The target was a bacterial GIY-YIG domain-containing protein.

Target sequence: MAYHIYILQSIQTGRLYIGQTANLVSRLDRHNAGSVPSTKPYRPWNLIFSKEFLTRTEAIKEENRLKKLKSKDYILKYISAKASRL

Starting minibinder sequence: SESRRERFRQALRSLINQFLIHFPEIIEKNEEIQSARAKLEEAKTPEERLRDFRELLEAIAKRSGDLSPAQKEQVKVFRQQLKNQFKILEELRQ

Predicted complex (target, then binder):
Amino acid sequence: MAYHIYILQSIQTGRLYIGQTANLVSRLDRHNAGSVPSTKPYRPWNLIFSKEFLTRTEAIKEENRLKKLKSKDYILKYISAKASRL
Amino acid sequence: SESRRERFRQALRSLINQFLIHFPEIIEKNEEIQSARAKLEEAKTPEERLRDFRELLEAIAKRSGDLSPAQKEQVKVFRQQLKNQFKILEELRQ
């Protein structure tokens, strides 16, 4: 079973949200349906990054590391460091 | 509203790049998939890019016999992400 970290960006405000989940599809749906109070006011949310981990412990560690970053710019640079391009 | 459109464009580019890293061998080996990727690279509008991304995803999904169980799961994830992107694009037009 895979665990995911994910980063959402509010289309309206540019605000970021960082989370982890074992079920990314259902979790994204909940954020955009308004079922998560902390993200409801800033809908719609766009998924801008996700990463899989083999264990929940590893996913939580990386989630916590990303949440401790003090700058949206630093988080966005982390995302853009992906090597793959189209 | 220009900021919102730019954020959408950047998120879509990031999503496409994350998708592509899951399917390197199929992309390298398959001319139909390479052609779909080339169309996506040439897309000029967000509507074209989403349509071309969906076509690329479905071309890969058609080769399910070549996909690992993990890759099949990624197809499901990205199908849902595409649905979300089409909804957001409609909302941006309002």

All structures and effects on binding were computed rather than measured, with each variant judged by how a model scored its interface.

## Variant 1: Q80A+I88M

Q80A+I88M shortened Gln80 and replaced branched Ile88 with flexible methionine, both in helix 5 of the binder. The starting design could not be placed reliably on the target, so neither residue had known partners. Predicted affinity was essentially unchanged and the placement remained uncertain. The starting sequence stayed the best design so far.

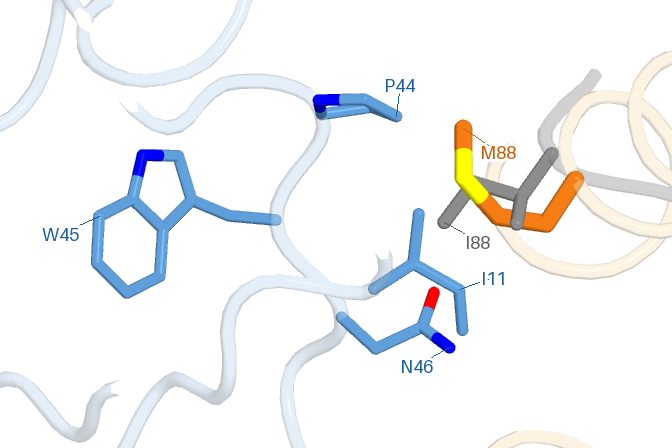
Close-up of I88M with target Ile11, Pro44, Trp45 and Asn46, showing the old side chain in gray, the new one in orange and target residues in blue. Throughout, dashed lines are the polar contacts of just the one model drawn; the discussion ignores those that don't recur across predictions.

## Variant 2: E41R

E41R reversed the charge of Glu41 in binder helix 3, whose contacts were likewise unknown. The mutation was expected neither to help nor to hurt. It produced no dependable binding mode and was set aside.

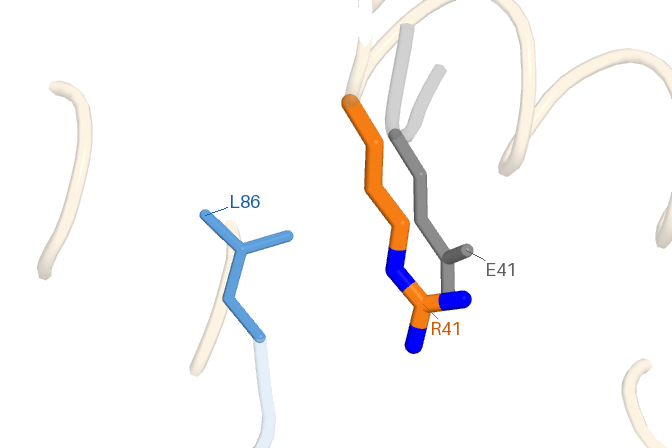
Close-up of E41R with target Leu86.

## Variant 3: L20M

In binder helix 1, L20M exchanged Leu20, which had no assigned partner, for an unbranched hydrophobic residue. The variant was level with the start by the score. Its position on the target was still unresolved, and leucine was retained.

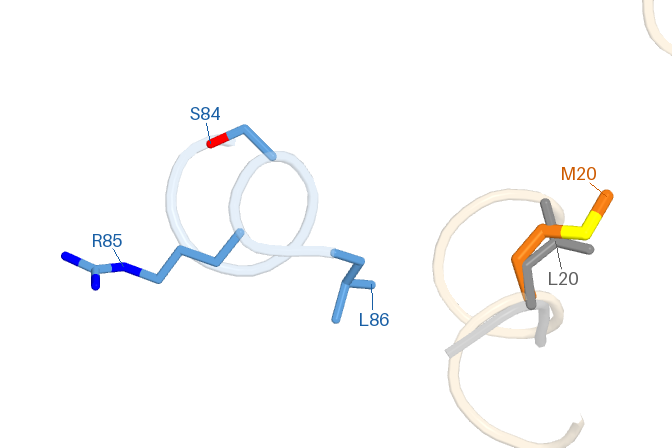
Close-up of L20M with target Ser84, Arg85 and Leu86.

## Variant 4: Q18E

Q18E put a negative charge in place of Gln18 in helix 1, again without known contacts. Predicted affinity was lower, and the mutation was dropped. Glutamate is costlier to remove from water than glutamine, but no trustworthy complex was available to support that explanation.

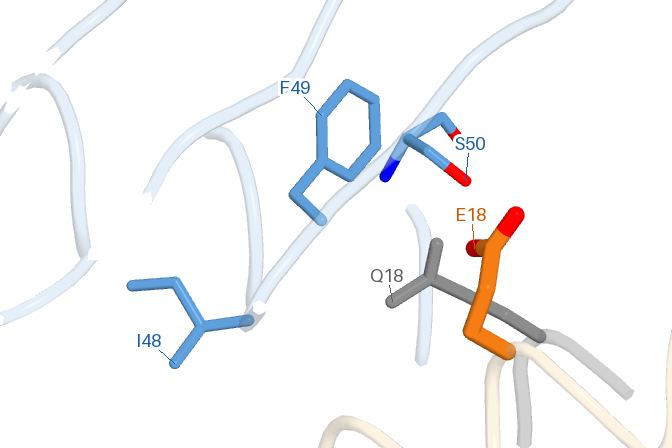
Close-up of Q18E with target Ile48, Phe49 and Ser50.

## Variant 5: Q85E

Q85E made the same amide-to-acid exchange at Gln85 in helix 5, whose partners were also undefined. It was expected to hurt binding and was discarded. The charge may have been unwelcome, although no contacts could be established to show why.

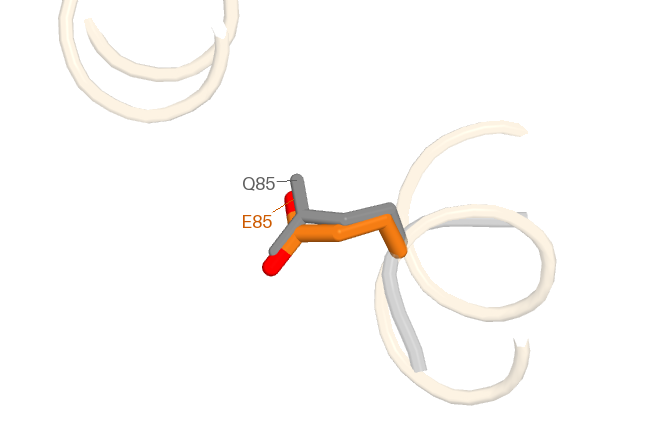
Close-up of Q85E, with the old binder overlaid on the new pose and no target residue near enough to draw.

## Variant 6: R4W

R4W replaced Arg4, early in helix 1 and without established contacts, with a bulky neutral aromatic. The result was inferior by the score, so arginine stayed. With the complex still poorly defined, the effects of lost charge and added bulk could not be separated.

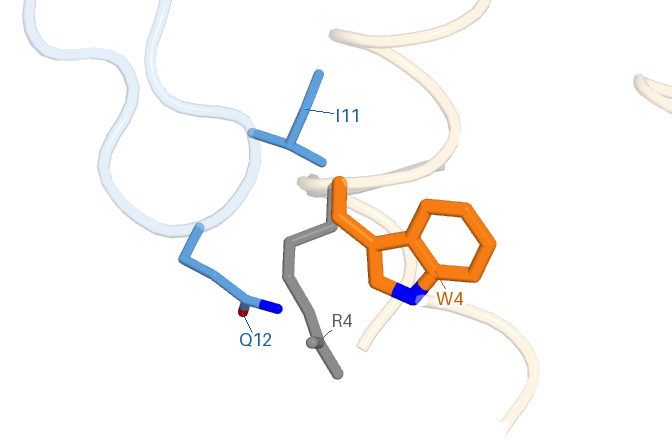
Close-up of R4W with target Ile11 and Gln12.

## Variant 7: Q80I

Q80I returned to Gln80, still without a known partner, and made it branched and hydrophobic. Predicted affinity hardly moved. Like the earlier variant containing alanine here, this one failed to settle on the target and was not kept.

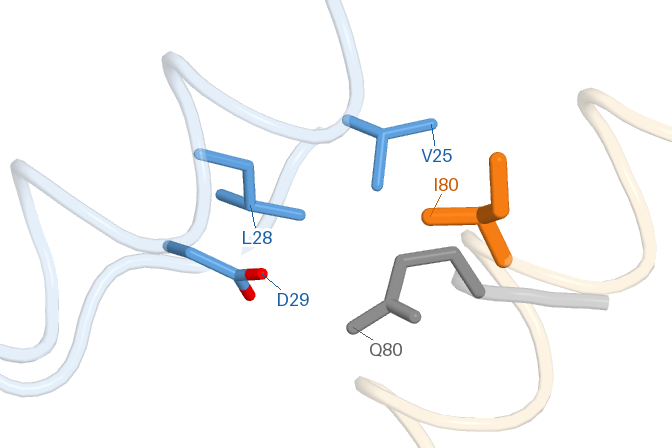
Close-up of Q80I with target Val25, Leu28 and Asp29.

## Variant 8: L92H

Near the end of helix 5, L92H introduced a polar ring at Leu92, whose target contacts were unknown. This lowered predicted affinity and was rejected. Histidine favors helices less than leucine does, but the uncertain structure left the cause open.

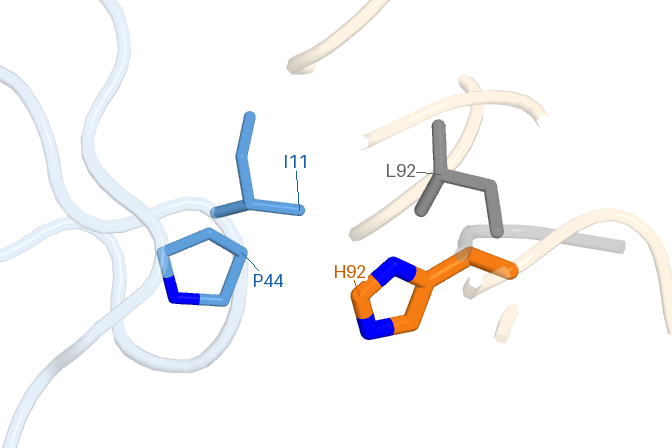
Close-up of L92H with target Ile11 and Pro44.

## Variant 9: I16V+L20M

I16V+L20M trimmed Ile16 and repeated the methionine substitution one turn along helix 1. Neither original residue had identifiable partners. The pair made no appreciable difference to predicted binding, much like L20M alone. It left the binding mode undetermined and was not adopted.

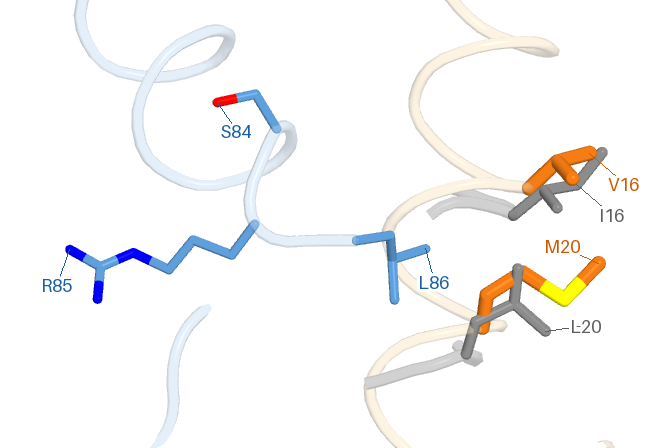
Close-up of I16V+L20M with target Ser84, Arg85 and Leu86.

## Variant 10: E91Q

E91Q neutralized Glu91 in helix 5, for which no contact had been defined. By the score, it was comparable to the start. Gln91 grazed Pro44 in a target loop, a contact apparently too marginal to matter, and the starting sequence remained the best design so far.

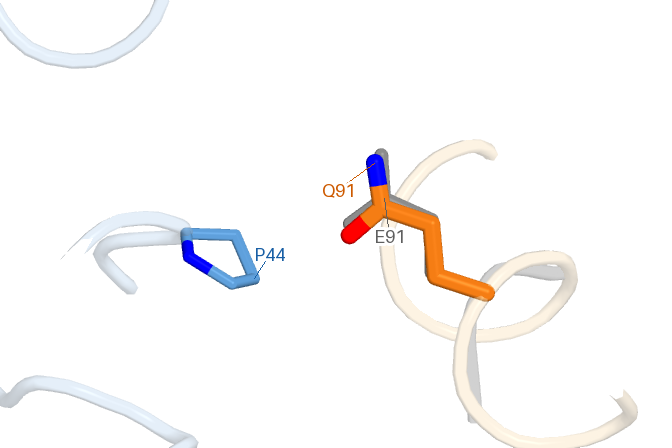
Close-up of E91Q with target Pro44.

## Variant 11: V77A

V77A removed two methyl groups from Val77 in helix 5, whose partners were unknown at this stage. Predicted affinity fell, and valine was kept. Lost hydrophobic surface was a plausible cause, although the variant could not be docked with any certainty.

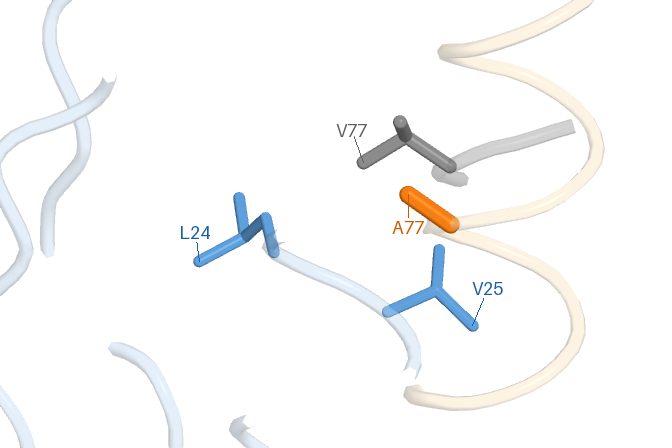
Close-up of V77A with target Leu24 and Val25.

## Variant 12: Q80K+Q85N

Q80K+Q85N changed two helix 5 glutamines that lacked defined contacts, giving one a positive charge and shortening the other. Predicted affinity was higher, and this became the best design so far.

The binder now had a recognizable site. Its Lys80 lay against target Val25 and Asp29 and formed a salt bridge with the latter, while its Asn85 hydrogen-bonded to Asn46 on a target strand. Lysine could pair with the aspartate as alanine and isoleucine could not, and asparagine supplied a compact, neutral amide. Both interactions may have helped fix helix 5 in place, but neither mutation was tested alone.

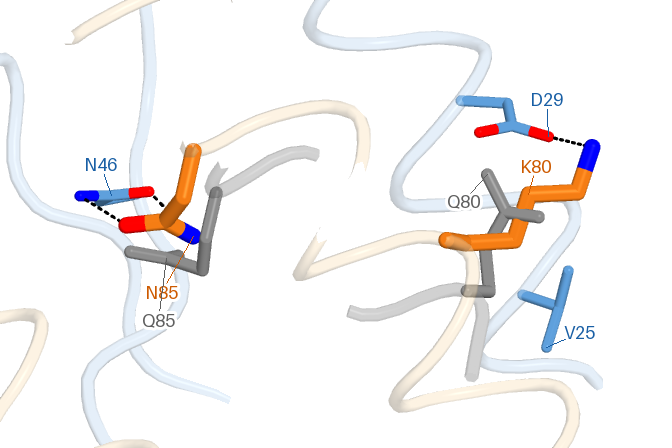
Close-up of Q80K+Q85N with target Val25, Asp29 and Asn46.

## Variant 13: Q18F

Q18F placed an aromatic ring at binder Gln18, which in the best design so far rested against target Phe49. Predicted affinity was much higher, and the mutation was carried forward.

Phe18 spanned target Leu47, Ile48, Phe49 and Ser50. This largely nonpolar stretch of strand probably suited a broad hydrophobic ring better than an amide. The binder also shifted, bringing its Phe8, Ala11 and Leu15 against target Ile11, Gln9 and Asn46, respectively. In exchange, binder Arg4 left target Ile11, and binder Arg7 lost its contact with target Gly14 and its hydrogen bond to the Ile11 backbone. The gain may therefore have reflected a reseating of helix 1 as well as the ring itself.

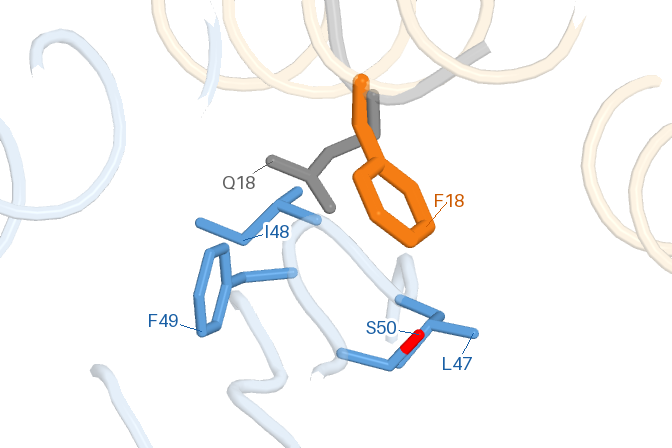
Close-up of Q18F with target Leu47, Ile48, Phe49 and Ser50, the old binder overlaid on the new pose.

## Variant 14: I88F

I88F enlarged Ile88 in helix 5, which sat against the target loop residues Ile11, Gln12 and Pro44. The variant was inferior by the score and was discarded. Phe88 still reached Ile11 and Gln12 but lost Pro44, suggesting that a flat ring fitted between these loops less well than a compact, branched side chain.

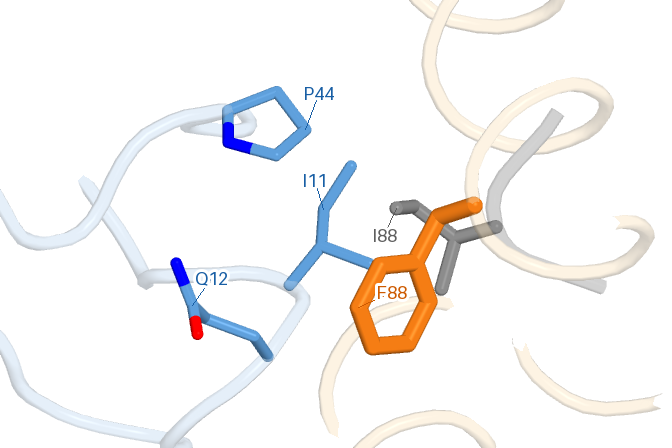
Close-up of I88F with target Ile11, Gln12 and Pro44.

## Variant 15: F18Y

F18Y added a hydroxyl to binder Phe18, the ring covering target Leu47 through Ser50. The mutation was expected to hurt, so phenylalanine stayed. Tyr18 kept those contacts and even gained a hydrogen bond to Ser50. That bond may not have repaid the cost of taking the hydroxyl out of water beside a nonpolar surface.

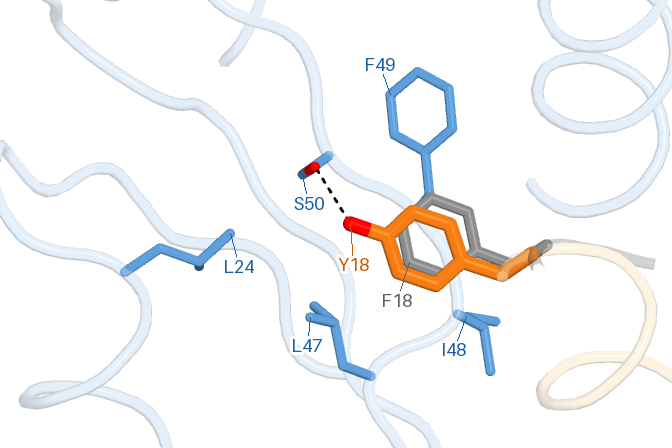
Close-up of F18Y with target Leu24, Leu47, Ile48, Phe49 and Ser50.

## Variant 16: F18V+E91F

F18V+E91F shrank Phe18, which covered the same target strand, and put a ring at Glu91, which only brushed target Gln12. Predicted affinity dropped sharply, and both mutations were rejected.

Val18 reached only target Phe49, while Phe91 lay against target Gln12 and Pro44. The binder moved, with its Arg4 and Arg7 returning to the target's Ile11 loop. Binder Ala11 and Leu15 lost target Gln9 and Asn46, and binder Gln81 lost a hydrogen bond to the target Leu47 backbone. This partial reversal of the Q18F shift pointed to the missing ring as a likely cause, though a contribution from E91F could not be excluded.

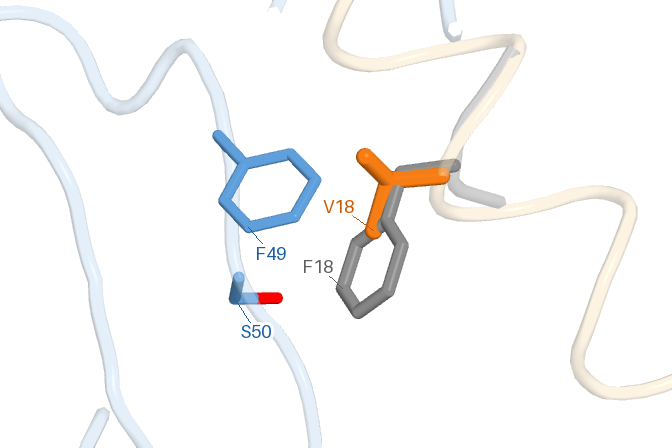
Close-up of F18V with target Phe49 and Ser50, the old binder overlaid on the new pose.

## Variant 17: N84R

N84R introduced a long, positive side chain at Asn84 in helix 5, which contacted target Pro44. The variant was far inferior by the score and was dropped. Arg84 abandoned Pro44 for target Asn32, without gaining a salt bridge. New contacts from binder Asn17 and Ile21 to target Ala83 and Lys82, respectively, did not compensate. Arginine was probably too large for this position, or its charge poorly accommodated.

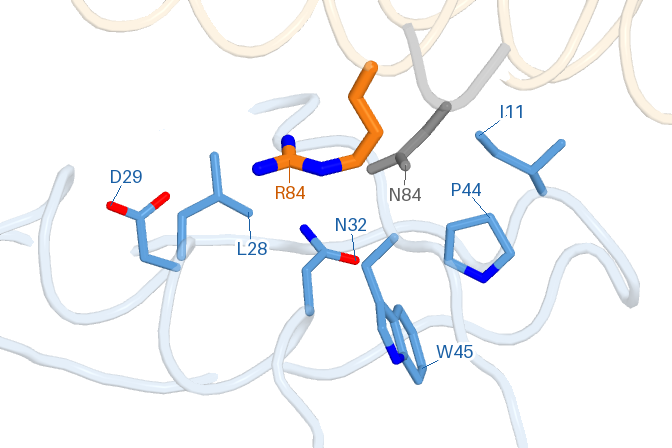
Close-up of N84R with target Ile11, Leu28, Asp29, Asn32, Pro44 and Trp45.

## Variant 18: Q10E

Q10E gave a negative charge to Gln10 in helix 1, which hydrogen-bonded to target Gln9. The mutation was expected to help, and the variant became the best design so far.

Glu10 instead formed a salt bridge with target Lys72 and leaned on target Leu76. Binder Arg7 lost a hydrogen bond to the target Gln12 backbone and came near the like-charged Lys72, but the new ion pair apparently outweighed these costs. This acid had an identifiable positive partner, something never established for Q18E or Q85E.

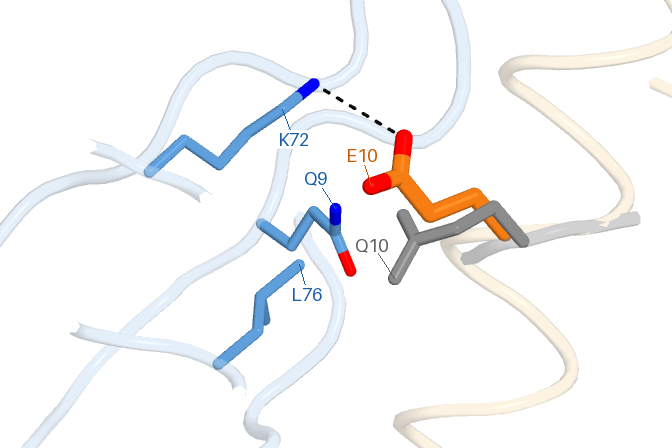
Close-up of Q10E with target Gln9, Lys72 and Leu76.

## Variant 19: E28R+N84A

E28R+N84A reversed the charge of Glu28 in helix 2, which had no persistent target contact, and shortened Asn84, the neighbor of target Pro44. Predicted affinity was lower, and the pair was not kept. Arg28 also lacked a lasting partner and Ala84 still touched Pro44, so the contacts did not explain the loss. Neither mutation could be blamed individually.

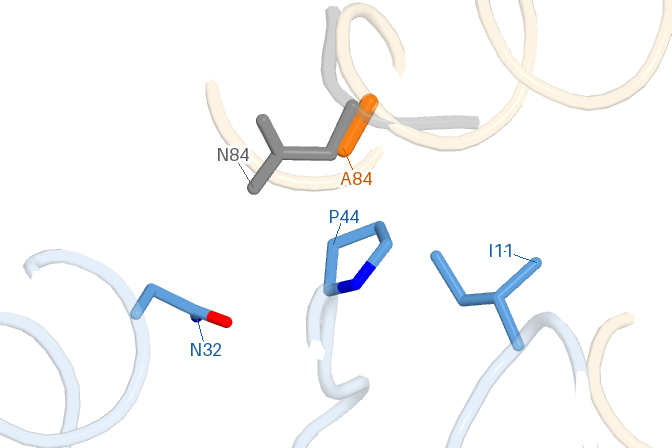
Close-up of N84A with target Ile11, Asn32 and Pro44.

## The final design and the target's preferences

The best design overall carried Q10E+Q18F+Q80K+Q85N. Its predicted affinity was far higher than that of the start, and its interface was modelled with confidence.

Final sequence: SESRRERFREALRSLINFFLIHFPEIIEKNEEIQSARAKLEEAKTPEERLRDFRELLEAIAKRSGDLSPAQKEQVKVFRKQLKNNFKILEELRQ

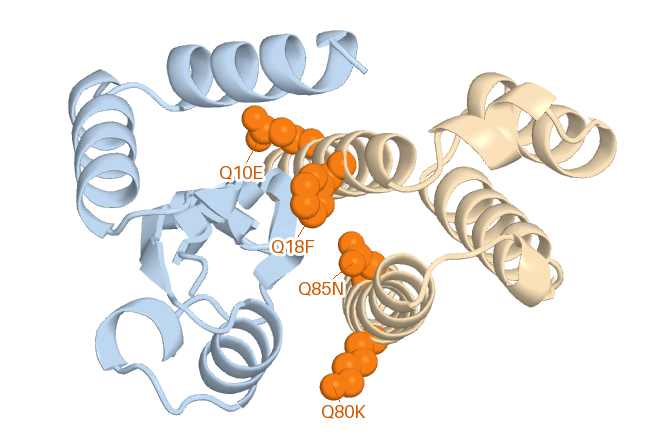
The final complex, with the target in pale blue, the binder in pale orange and side chains that differ from the start as orange spheres.

The predictions favored an interface built from binder helices 1 and 5. The clearest preference was for phenylalanine at position 18, lying across target Leu47 through Ser50. In the same helix, Phe8 and Ile21 added hydrophobic contacts, and position 10 favored an acid within reach of target Lys72.

In helix 5, the favored combination was a lysine at position 80 facing target Asp29 and a short amide at position 85 bonding to target Asn46. Val77 rested on target Val25, which may explain the earlier cost of alanine there, and Gln81 bonded to the target Leu47 backbone. Position 84 was best left as asparagine beside target Pro44, and position 88 preferred isoleucine to phenylalanine against target Ile11, Gln12 and Pro44.

The predictions argued most strongly against arginine at position 84 and against the combination of valine at 18 with phenylalanine at 91. They also disfavored tyrosine at 18 and, in the poorly placed starting design, acids at 18 or 85, tryptophan at 4 and histidine at 92. Overall, they favored nonpolar side chains shaped to their target surface, with new charges placed where an opposite charge could meet them.